# Nanobody mutations against the ribosome assembly protein YhbY

The target was the ribosome assembly RNA-binding protein YhbY from Syntrophobacteraceae.

Target sequence: MREARNGRSKGPWWQEGVDLSTLAWEPRPSGELTGKQRGYLKSLAHTLDPVVHIGQEGVTAAVVSEIRKQLLHHELIKVKWLGLSGEDGPKKAQARDLARTVGAHFVQLVGHMVVLYRAPDAGALEEGRAPKIPLPSAS

Starting nanobody, numbered sequentially: EVQLVESGGGQVETGGSLRLSCQASGSTISLFTFAWFRQRPGKEREFVATIAQDGDTTTYGSSVKGRFTISRDNAKSTVYLQMNSLKPEDTAVYYCYAFLNYDKSWGQGTQVTVSS

Co-folded model of the target and the binder:
Amino acid sequence: MREARNGRSKGPWWQEGVDLSTLAWEPRPSGELTGKQRGYLKSLAHTLDPVVHIGQEGVTAAVVSEIRKQLLHHELIKVKWLGLSGEDGPKKAQARDLARTVGAHFVQLVGHMVVLYRAPDAGALEEGRAPKIPLPSAS
Amino acid sequence: EVQLVESGGGQVETGGSLRLSCQASGSTISLFTFAWFRQRPGKEREFVATIAQDGDTTTYGSSVKGRFTISRDNAKSTVYLQMNSLKPEDTAVYYCYAFLNYDKSWGQGTQVTVSS
């Protein structure tokens, strides 16, 4: 079983020597998605095919980089995580850890599919680019 | 690839009603999720309503709930927004939005003006 070296729900998905600080990416946006916003994103996610697959090697620097690139392009993405196994609670914790790692909001976990969302960075919005996935207002 | 064209905008008195249409073309719309957004003067674009593929799962913005109804007619490739009990603060450009997989489309917008 996972020992204390992996901490709670961290799991062995970090590879030795991975340094995320070398990836130019802002931390996860502050604030929680509201229930209305999350419901809206779930309704859109129903039609998504996965654009990133996490295989046997788990969450590598390459996987993180690709997820971040896809979030930049689409804002809302689906990731297929074949190695995600176990009971629903531990699976959801791992999916939330993935979202934190890649700087995204966790939207949903269905089977092996993780749905992630990240709004455009403030710089992109200041340049006048509209969000690709506009959200309902917070209530 | 889907193209969206809104229609049915115009000027209406407070308390009145208006029905917006969003005609989709270029793809079968039955697989798409649709939404209406609006942009009020000096405000950011805001969510109004969404309708899922099943035609039954809908969500509304709090300022329009109970007054607006989104619906879809897949045979006519059209999405509707029935707007009742209109108020001056409903004055905005209304945009149709379609989403399927990673394809996203906006309409050009239609102006709704509610006079006192």
């Amino acid at each position: 079983m996972r020992e204390a070296r992996n901490g709670r729900s961290k799991g062995p998905w970090w590879q030795e020597g991975v340094d995320l600080s070398t990836l130019a990416w802002e931390p996860r946006p502050s604030g929680e998605l509201t229930g209305k916003q999350r419901g809206y994103l779930k309704s859109l996610a129903h039609t998504l095919d996965p654009v990133v697959h996490i295989g046997q090697e788990g969450v590598t620097a390459a996987v993180v980089s690709e997820i971040r690139k896809q979030l930049l392009h689409h804002e809302l993405i689906k990731v297929k995580w074949l190695g995600l196994s176990g009971e629903d609670g531990p699976k959801k914790a791992q999916a939330r850890d993935l979202a934190r790692t890649v700087g995204a909001h966790f939207v949903q976990l269905v089977g092996h599919m993780v749905v992630l969302y990240r709004a455009p960075d403030a710089g992109a919005l200041e340049e006048g680019r509209a969000p690709k996935i506009p959200l309902p207002s917070a209530s | 690839e889907v193209q969206l064209v809104e229609s049915g905008g115009g000027q209406v008195e407070t308390g009145g009603s208006l029905r917006l249409s969003c005609q989709a073309s270029g793809s079968t719309i039955s697989l798409f999720t649709f939404a209406w957004f609006r942009q009020r003067p000096g405000k950011e674009r805001e969510f109004v309503a969404t309708i899922a593929q099943d035609g039954d799962t809908t969500t509304y913005g709090s300022s329009v709930k109970g007054r607006f109804t989104i619906s879809r007619d897949n045979a006519k490739s059209t999405v509707y927004l029935q707007m009742n009990s209109l108020k001056p603060e409903d004055t905005a450009v209304y945009y149709c939005y379609a989403f399927l997989n990673y394809d996203k489309s906006w309409g050009q917008g239609t102006q709704v003006t509610v006079s006192s």

All structures and binding effects here were computed rather than measured, so they may be mistaken.

## CDR1, CDR2 and the target helix

The first design combined Phe34Tyr, Thr50Pro, Gln53Asp and Leu100Gly, and it was predicted to bind the target better than the starting nanobody did. The start had no reliable pose. Now, in CDR2, Pro50 packed against target Tyr40 and Asp53 hydrogen-bonded to target His46. Gly100 in CDR3 only grazed target Thr47, and Tyr34 in CDR1 made no lasting contact. No single mutation could be credited, but together they became the current lead.

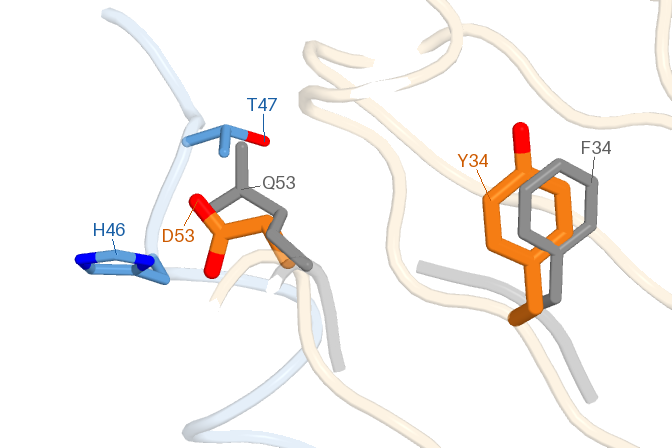
Gln53Asp and Phe34Tyr with target His46 and Thr47, showing old side chains in gray, new ones in orange and target residues in blue. The close-ups each come from a single predicted structure, whose polar contacts are dashed; the text follows the consensus of the predictions, so the two can differ.

The Pro50Tyr variant was expected to bind about as well as the current lead, which stayed in place. Tyrosine kept the packing on target Tyr40, added packing on Ser43 and hydrogen-bonded to the Gly39 backbone. Binder Thr33 and Tyr60 also gained hydrogen bonds, to target Ser43 and Lys36. Apparently a large ring fitted here, but the extra contacts brought no net benefit.

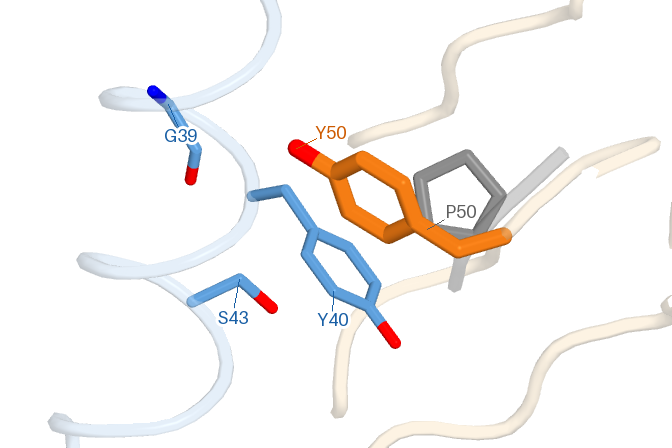
Pro50Tyr with target Gly39, Tyr40 and Ser43.

Leu31Lys in CDR1 favored predicted binding and was carried forward. Both leucine and lysine merely brushed target Thr47, so the contacts did not explain the gain. A charged side chain may simply have suited this peripheral position better than a greasy one.

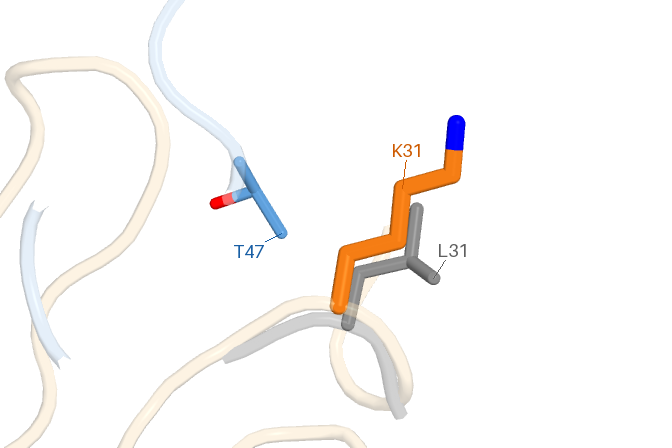
Leu31Lys with target Thr47.

## CDR3 and the edges of the interface

Following Tyr102Asn in CDR3, modelled binding was far worse than for the current lead. Tyrosine had packed against target Leu48, Val51, His74 and Ile77 while hydrogen-bonding to the backbone of Asp49 and Lys78. With asparagine, no dependable pose emerged. The small amide presumably could not replace a ring that combined a broad nonpolar surface with a polar tip.

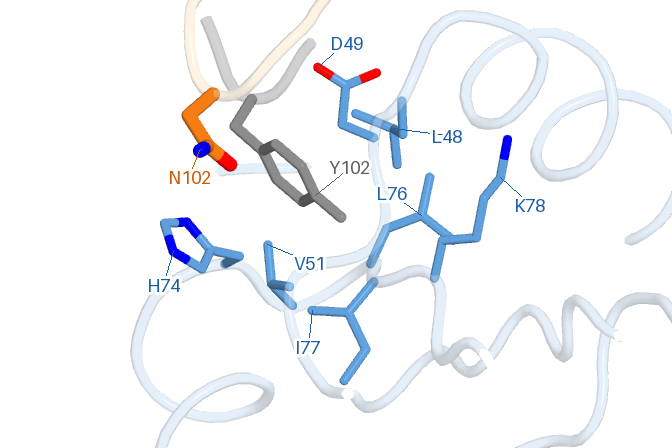
Tyr102Asn with target Leu48, Asp49, Val51, His74, Ile77 and Lys78.

The Thr57Ile variant, changed in CDR2, was predicted to bind better, and it became the current lead. Neither residue touched the target consistently, and binder Thr33 lost its packing on target Ser43. Any benefit was likely indirect, perhaps through the shape of the loop.

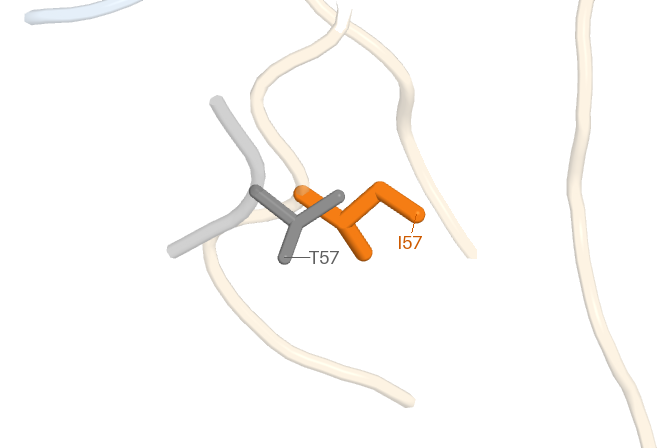
Thr57Ile, with no target residue close enough to be drawn.

Lys104His in CDR3 also favored computed binding and was kept. Both side chains packed on target Lys132, so replacing a positive charge with a mostly neutral ring may have eased repulsion while preserving the contact. Binder Asn101 lost its hydrogen bonds to the side chain and backbone of target Asp49, which suggested that they were dispensable.

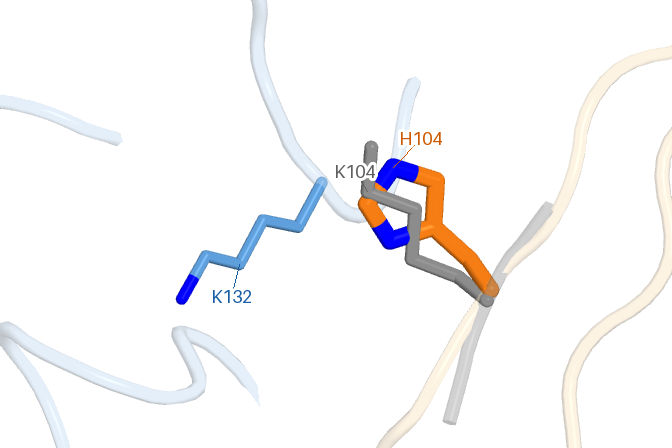
Lys104His with target Lys132.

After Pro50Thr, which restored the original CDR2 residue, the target was expected to be bound worse than by the current lead. Threonine still packed on target Tyr40. Binder Thr33, Phe37 and Asp53 gained packing on target Ser43, Tyr40 and His46, respectively, while binder Thr58 lost its contact with Gly39. Those shifts offered no clear cause, but this reversal on its own supported keeping proline.

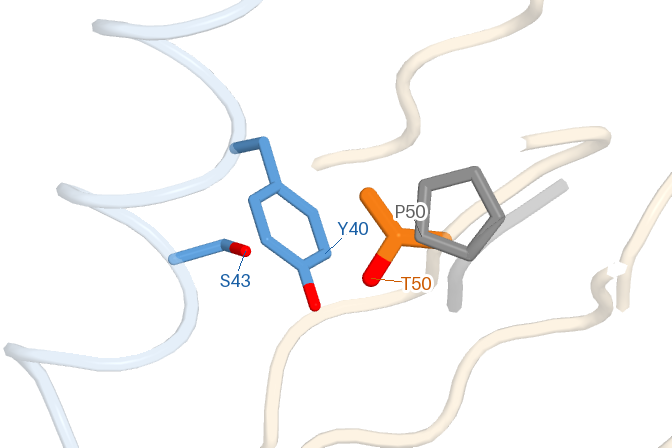
Pro50Thr with target Tyr40 and Ser43.

The Ile29Thr variant was computed to bind about equally well and was not adopted. This CDR1 position made no sustained target contact with either side chain, consistent with its indifference to an added hydroxyl.

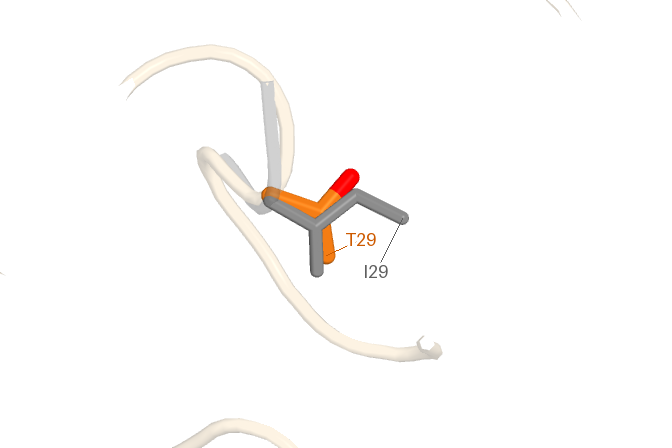
Ile29Thr, with no target residue near enough to show.

## CDR3 and the target's nonpolar residues

Phe99Leu in CDR3 disfavored predicted binding. Phenylalanine had reached target Leu44, Leu48, Leu76 and Ile133, a hydrophobic patch assembled from helix, strand and loop residues. Leucine retained only Leu44 and Ile133, apparently being too small to span it. Binder Asp53 gained packing on target Thr47, and Asn101 regained its hydrogen bonds to target Asp49, but these did not compensate.

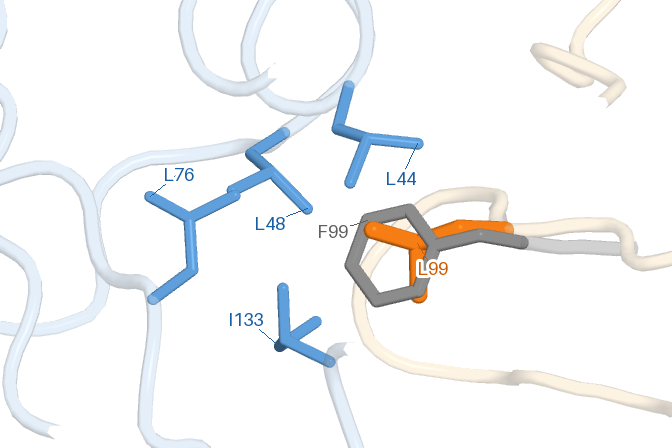
Phe99Leu with target Leu44, Leu48, Leu76 and Ile133.

With Tyr102Ile, the target was predicted to be bound far worse than by the current lead. Tyrosine's packing and backbone hydrogen bonds gave way to a model with no trustworthy pose. Isoleucine is nonpolar but short, branched and without a hydroxyl, so hydrophobicity alone seemed insufficient here.

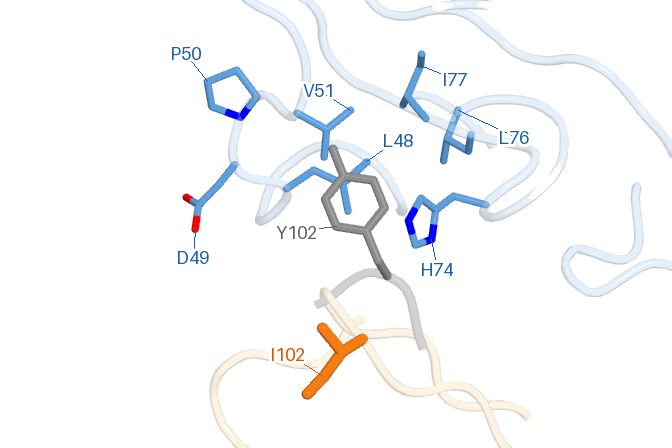
Tyr102Ile with target Leu48, Asp49, Val51, His74 and Ile77.

The Phe99Ile variant was expected to bind far worse. Of phenylalanine's partners, only target Leu44 remained, although binder Asp53 and Asn101 gained the same contacts as in the leucine design. Isoleucine branches closer to the backbone than leucine does, which may have further limited its reach across the patch and would fit the larger penalty.

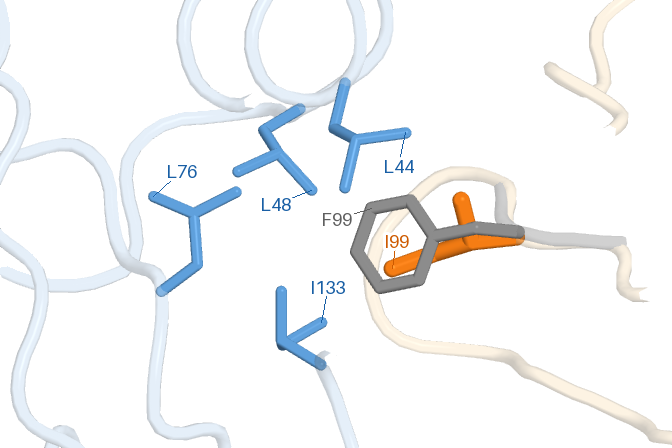
Phe99Ile with target Leu44, Leu48, Leu76 and Ile133.

Together, Thr58Ser, Tyr97Phe, Phe99Leu and Tyr102Arg strongly disfavored modelled binding, and no reliable pose was found. In the current lead, Thr58 packed on target Gly39, while Tyr97 packed on Pro134 and hydrogen-bonded to the Lys132 backbone. This design removed the Tyr97 hydroxyl along with the rings at 99 and 102. Phe99Leu had already been costly alone, but the blame could not be divided.

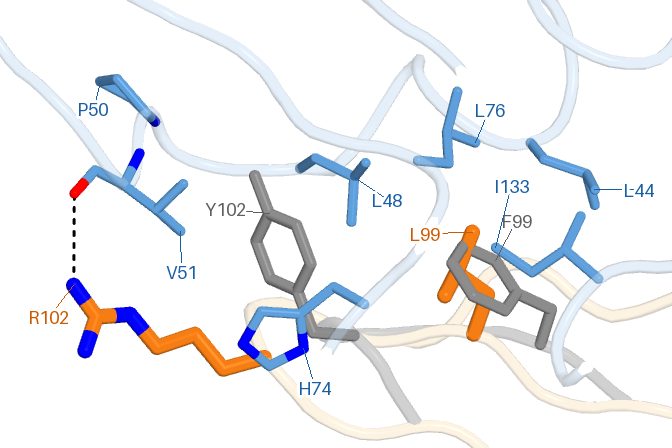
Tyr102Arg and Phe99Leu with target Leu44, Leu48, Val51, His74, Leu76 and Ile133.

## CDR2 along the helix

Following Pro50Val, the target was expected to be bound about as well as by the current lead, so proline stayed. Valine likewise packed on target Tyr40. The surrounding contacts shifted as they had with threonine, and binder Thr59 additionally lost its packing on target Lys36. The contacts therefore did not explain why valine fared better than the similarly shaped threonine. A nonpolar surface against Tyr40, which proline, valine and tyrosine's ring all offer, may have mattered.

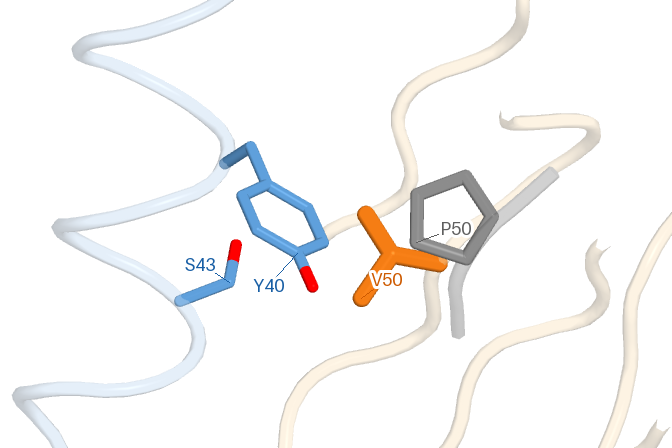
Pro50Val with target Tyr40 and Ser43.

The Asp53Thr variant was predicted to bind about equally well and was not carried forward. The hydrogen bond to target His46 disappeared, and threonine only skimmed Thr47. Meanwhile, binder Asn101 gained hydrogen bonds to target Thr47 and the Asp49 backbone. Either these offset the loss, or the His46 bond had contributed little.

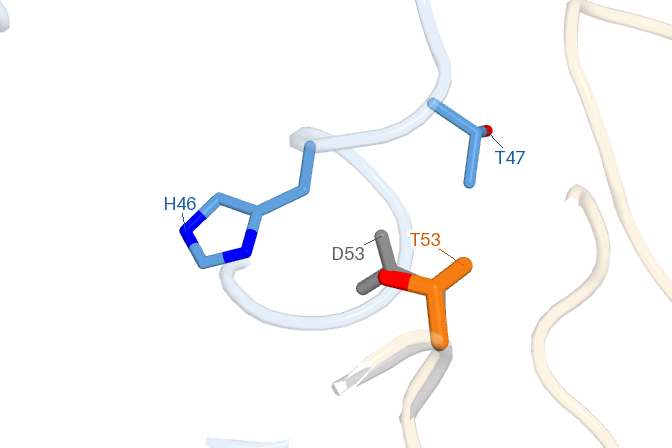
Asp53Thr with target His46 and Thr47.

## CDR3 against the target's strand and loops

Tyr102Arg on its own strongly disfavored computed binding. Arginine still packed on target Leu48, Val51 and His74 and hydrogen-bonded to the Asp49 backbone, but it lost the packing on Ile77 and the bond to the Lys78 backbone. Those strand contacts may have been important, and a flexible, charged side chain was probably a poor substitute for a rigid ring among nonpolar neighbors.

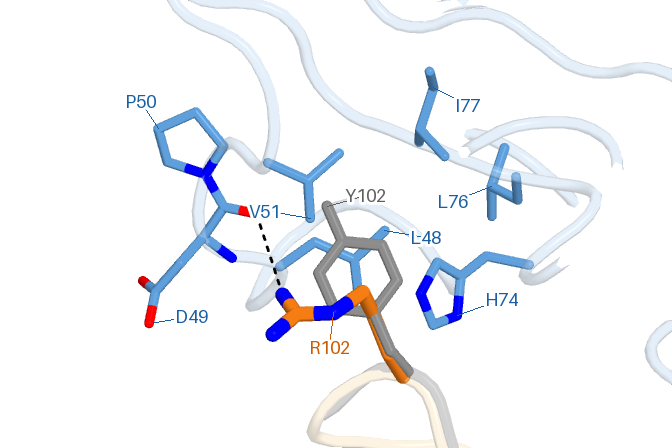
Tyr102Arg with target Leu48, Asp49, Val51, His74 and Ile77.

When Tyr102Asn was tried again, now on the lead carrying Ile57 and His104, predicted binding was again far worse. This time there was a pose to inspect. Asparagine packed only on target Leu48, and its backbone hydrogen-bonded to His74. Tyrosine's other packing and its bonds to Asp49 and Lys78 were gone, supporting the idea that asparagine was too small for the site.

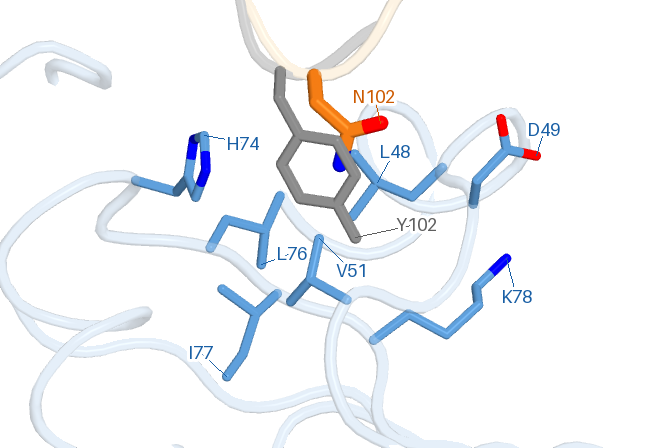
Tyr102Asn with target Leu48, Asp49, Val51, His74, Ile77 and Lys78.

The variant combining Pro50Glu, Tyr97Asn, Phe99Leu and Tyr102Asp was expected to bind far worse, and it had no credible pose. It replaced the aromatic residues at 97, 99 and 102 and introduced negative charges at positions that had packed against target Tyr40, Leu48 and Val51. Both lost packing and the cost of burying charge were plausible causes, though no mutation could be singled out.

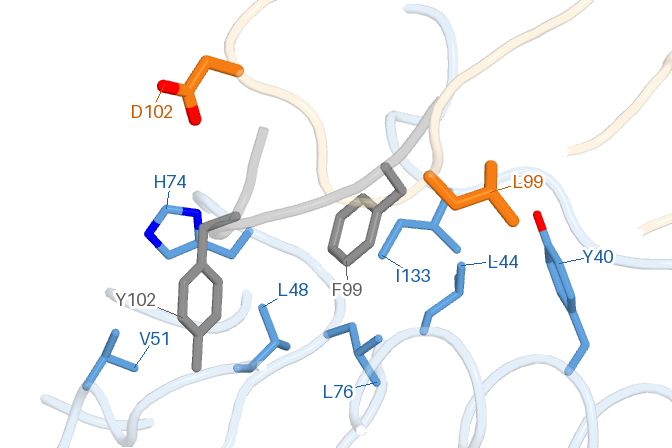
Tyr102Asp and Phe99Leu, laid onto the earlier design's pose, with target Tyr40, Leu44, Leu48, Val51, His74, Leu76 and Ile133.

Tyr97Leu in CDR3 strongly disfavored predicted binding. Leucine kept the packing on target Pro134 and added Tyr40, while binder Thr33 regained its contact with target Ser43. However, the hydrogen bond to the target's Lys132 backbone was lost. That bond, the flat ring against the proline, or both seemed to be worth more than the new packing.

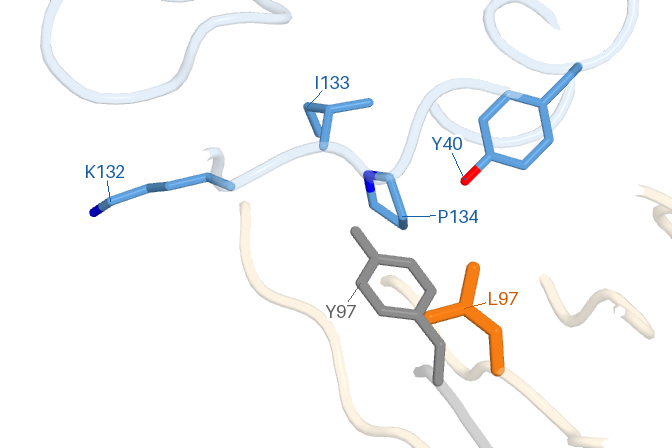
Tyr97Leu with target Tyr40, Lys132, Ile133 and Pro134.

## The whole interface

The best design overall was the lead reached with Lys104His, which also carried Leu31Lys, Phe34Tyr, Thr50Pro, Gln53Asp, Thr57Ile and Leu100Gly. It was predicted to bind far better than the start, with a confidently modelled interface.

Final sequence: EVQLVESGGGQVETGGSLRLSCQASGSTISKFTYAWFRQRPGKEREFVAPIADDGDITTYGSSVKGRFTISRDNAKSTVYLQMNSLKPEDTAVYYCYAFGNYDHSWGQGTQVTVSS

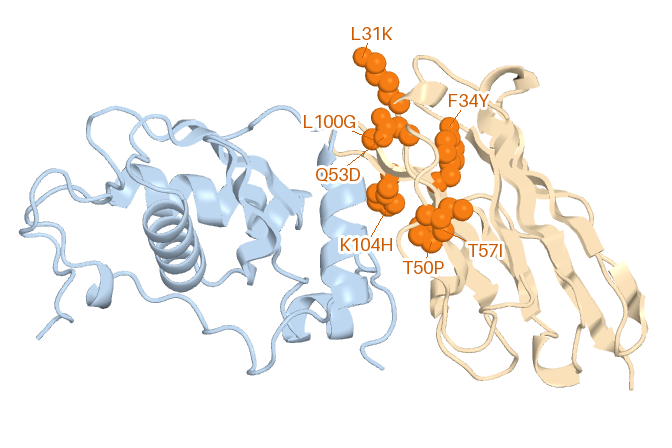
The final complex, with the target in pale blue, the binder in pale orange and side chains that differ from the start as orange spheres.

Above all, the predictions favored keeping the aromatic CDR3 residues that were present from the start. Tyr102 combined packing on target Leu48, Val51, His74 and Ile77 with hydrogen bonds to the Asp49 and Lys78 backbone. Phe99 spanned target Leu44, Leu48, Leu76 and Ile133, and Tyr97 held the C-terminal loop at Lys132 and Pro134. Binder framework residues Phe37, Phe47 and Trp106 also packed on that loop, though they were never varied.

Around this core, the predictions preferred histidine to lysine at binder position 104, beside target Lys132, and proline, valine or tyrosine to threonine at position 50, against target Tyr40. Position 53 accepted aspartate or threonine, while Lys31 and Ile57 helped for reasons the contacts left open. The changes to avoid were aliphatic, small polar or charged replacements for the CDR3 rings: every one tried lowered predicted binding, even when new contacts appeared elsewhere.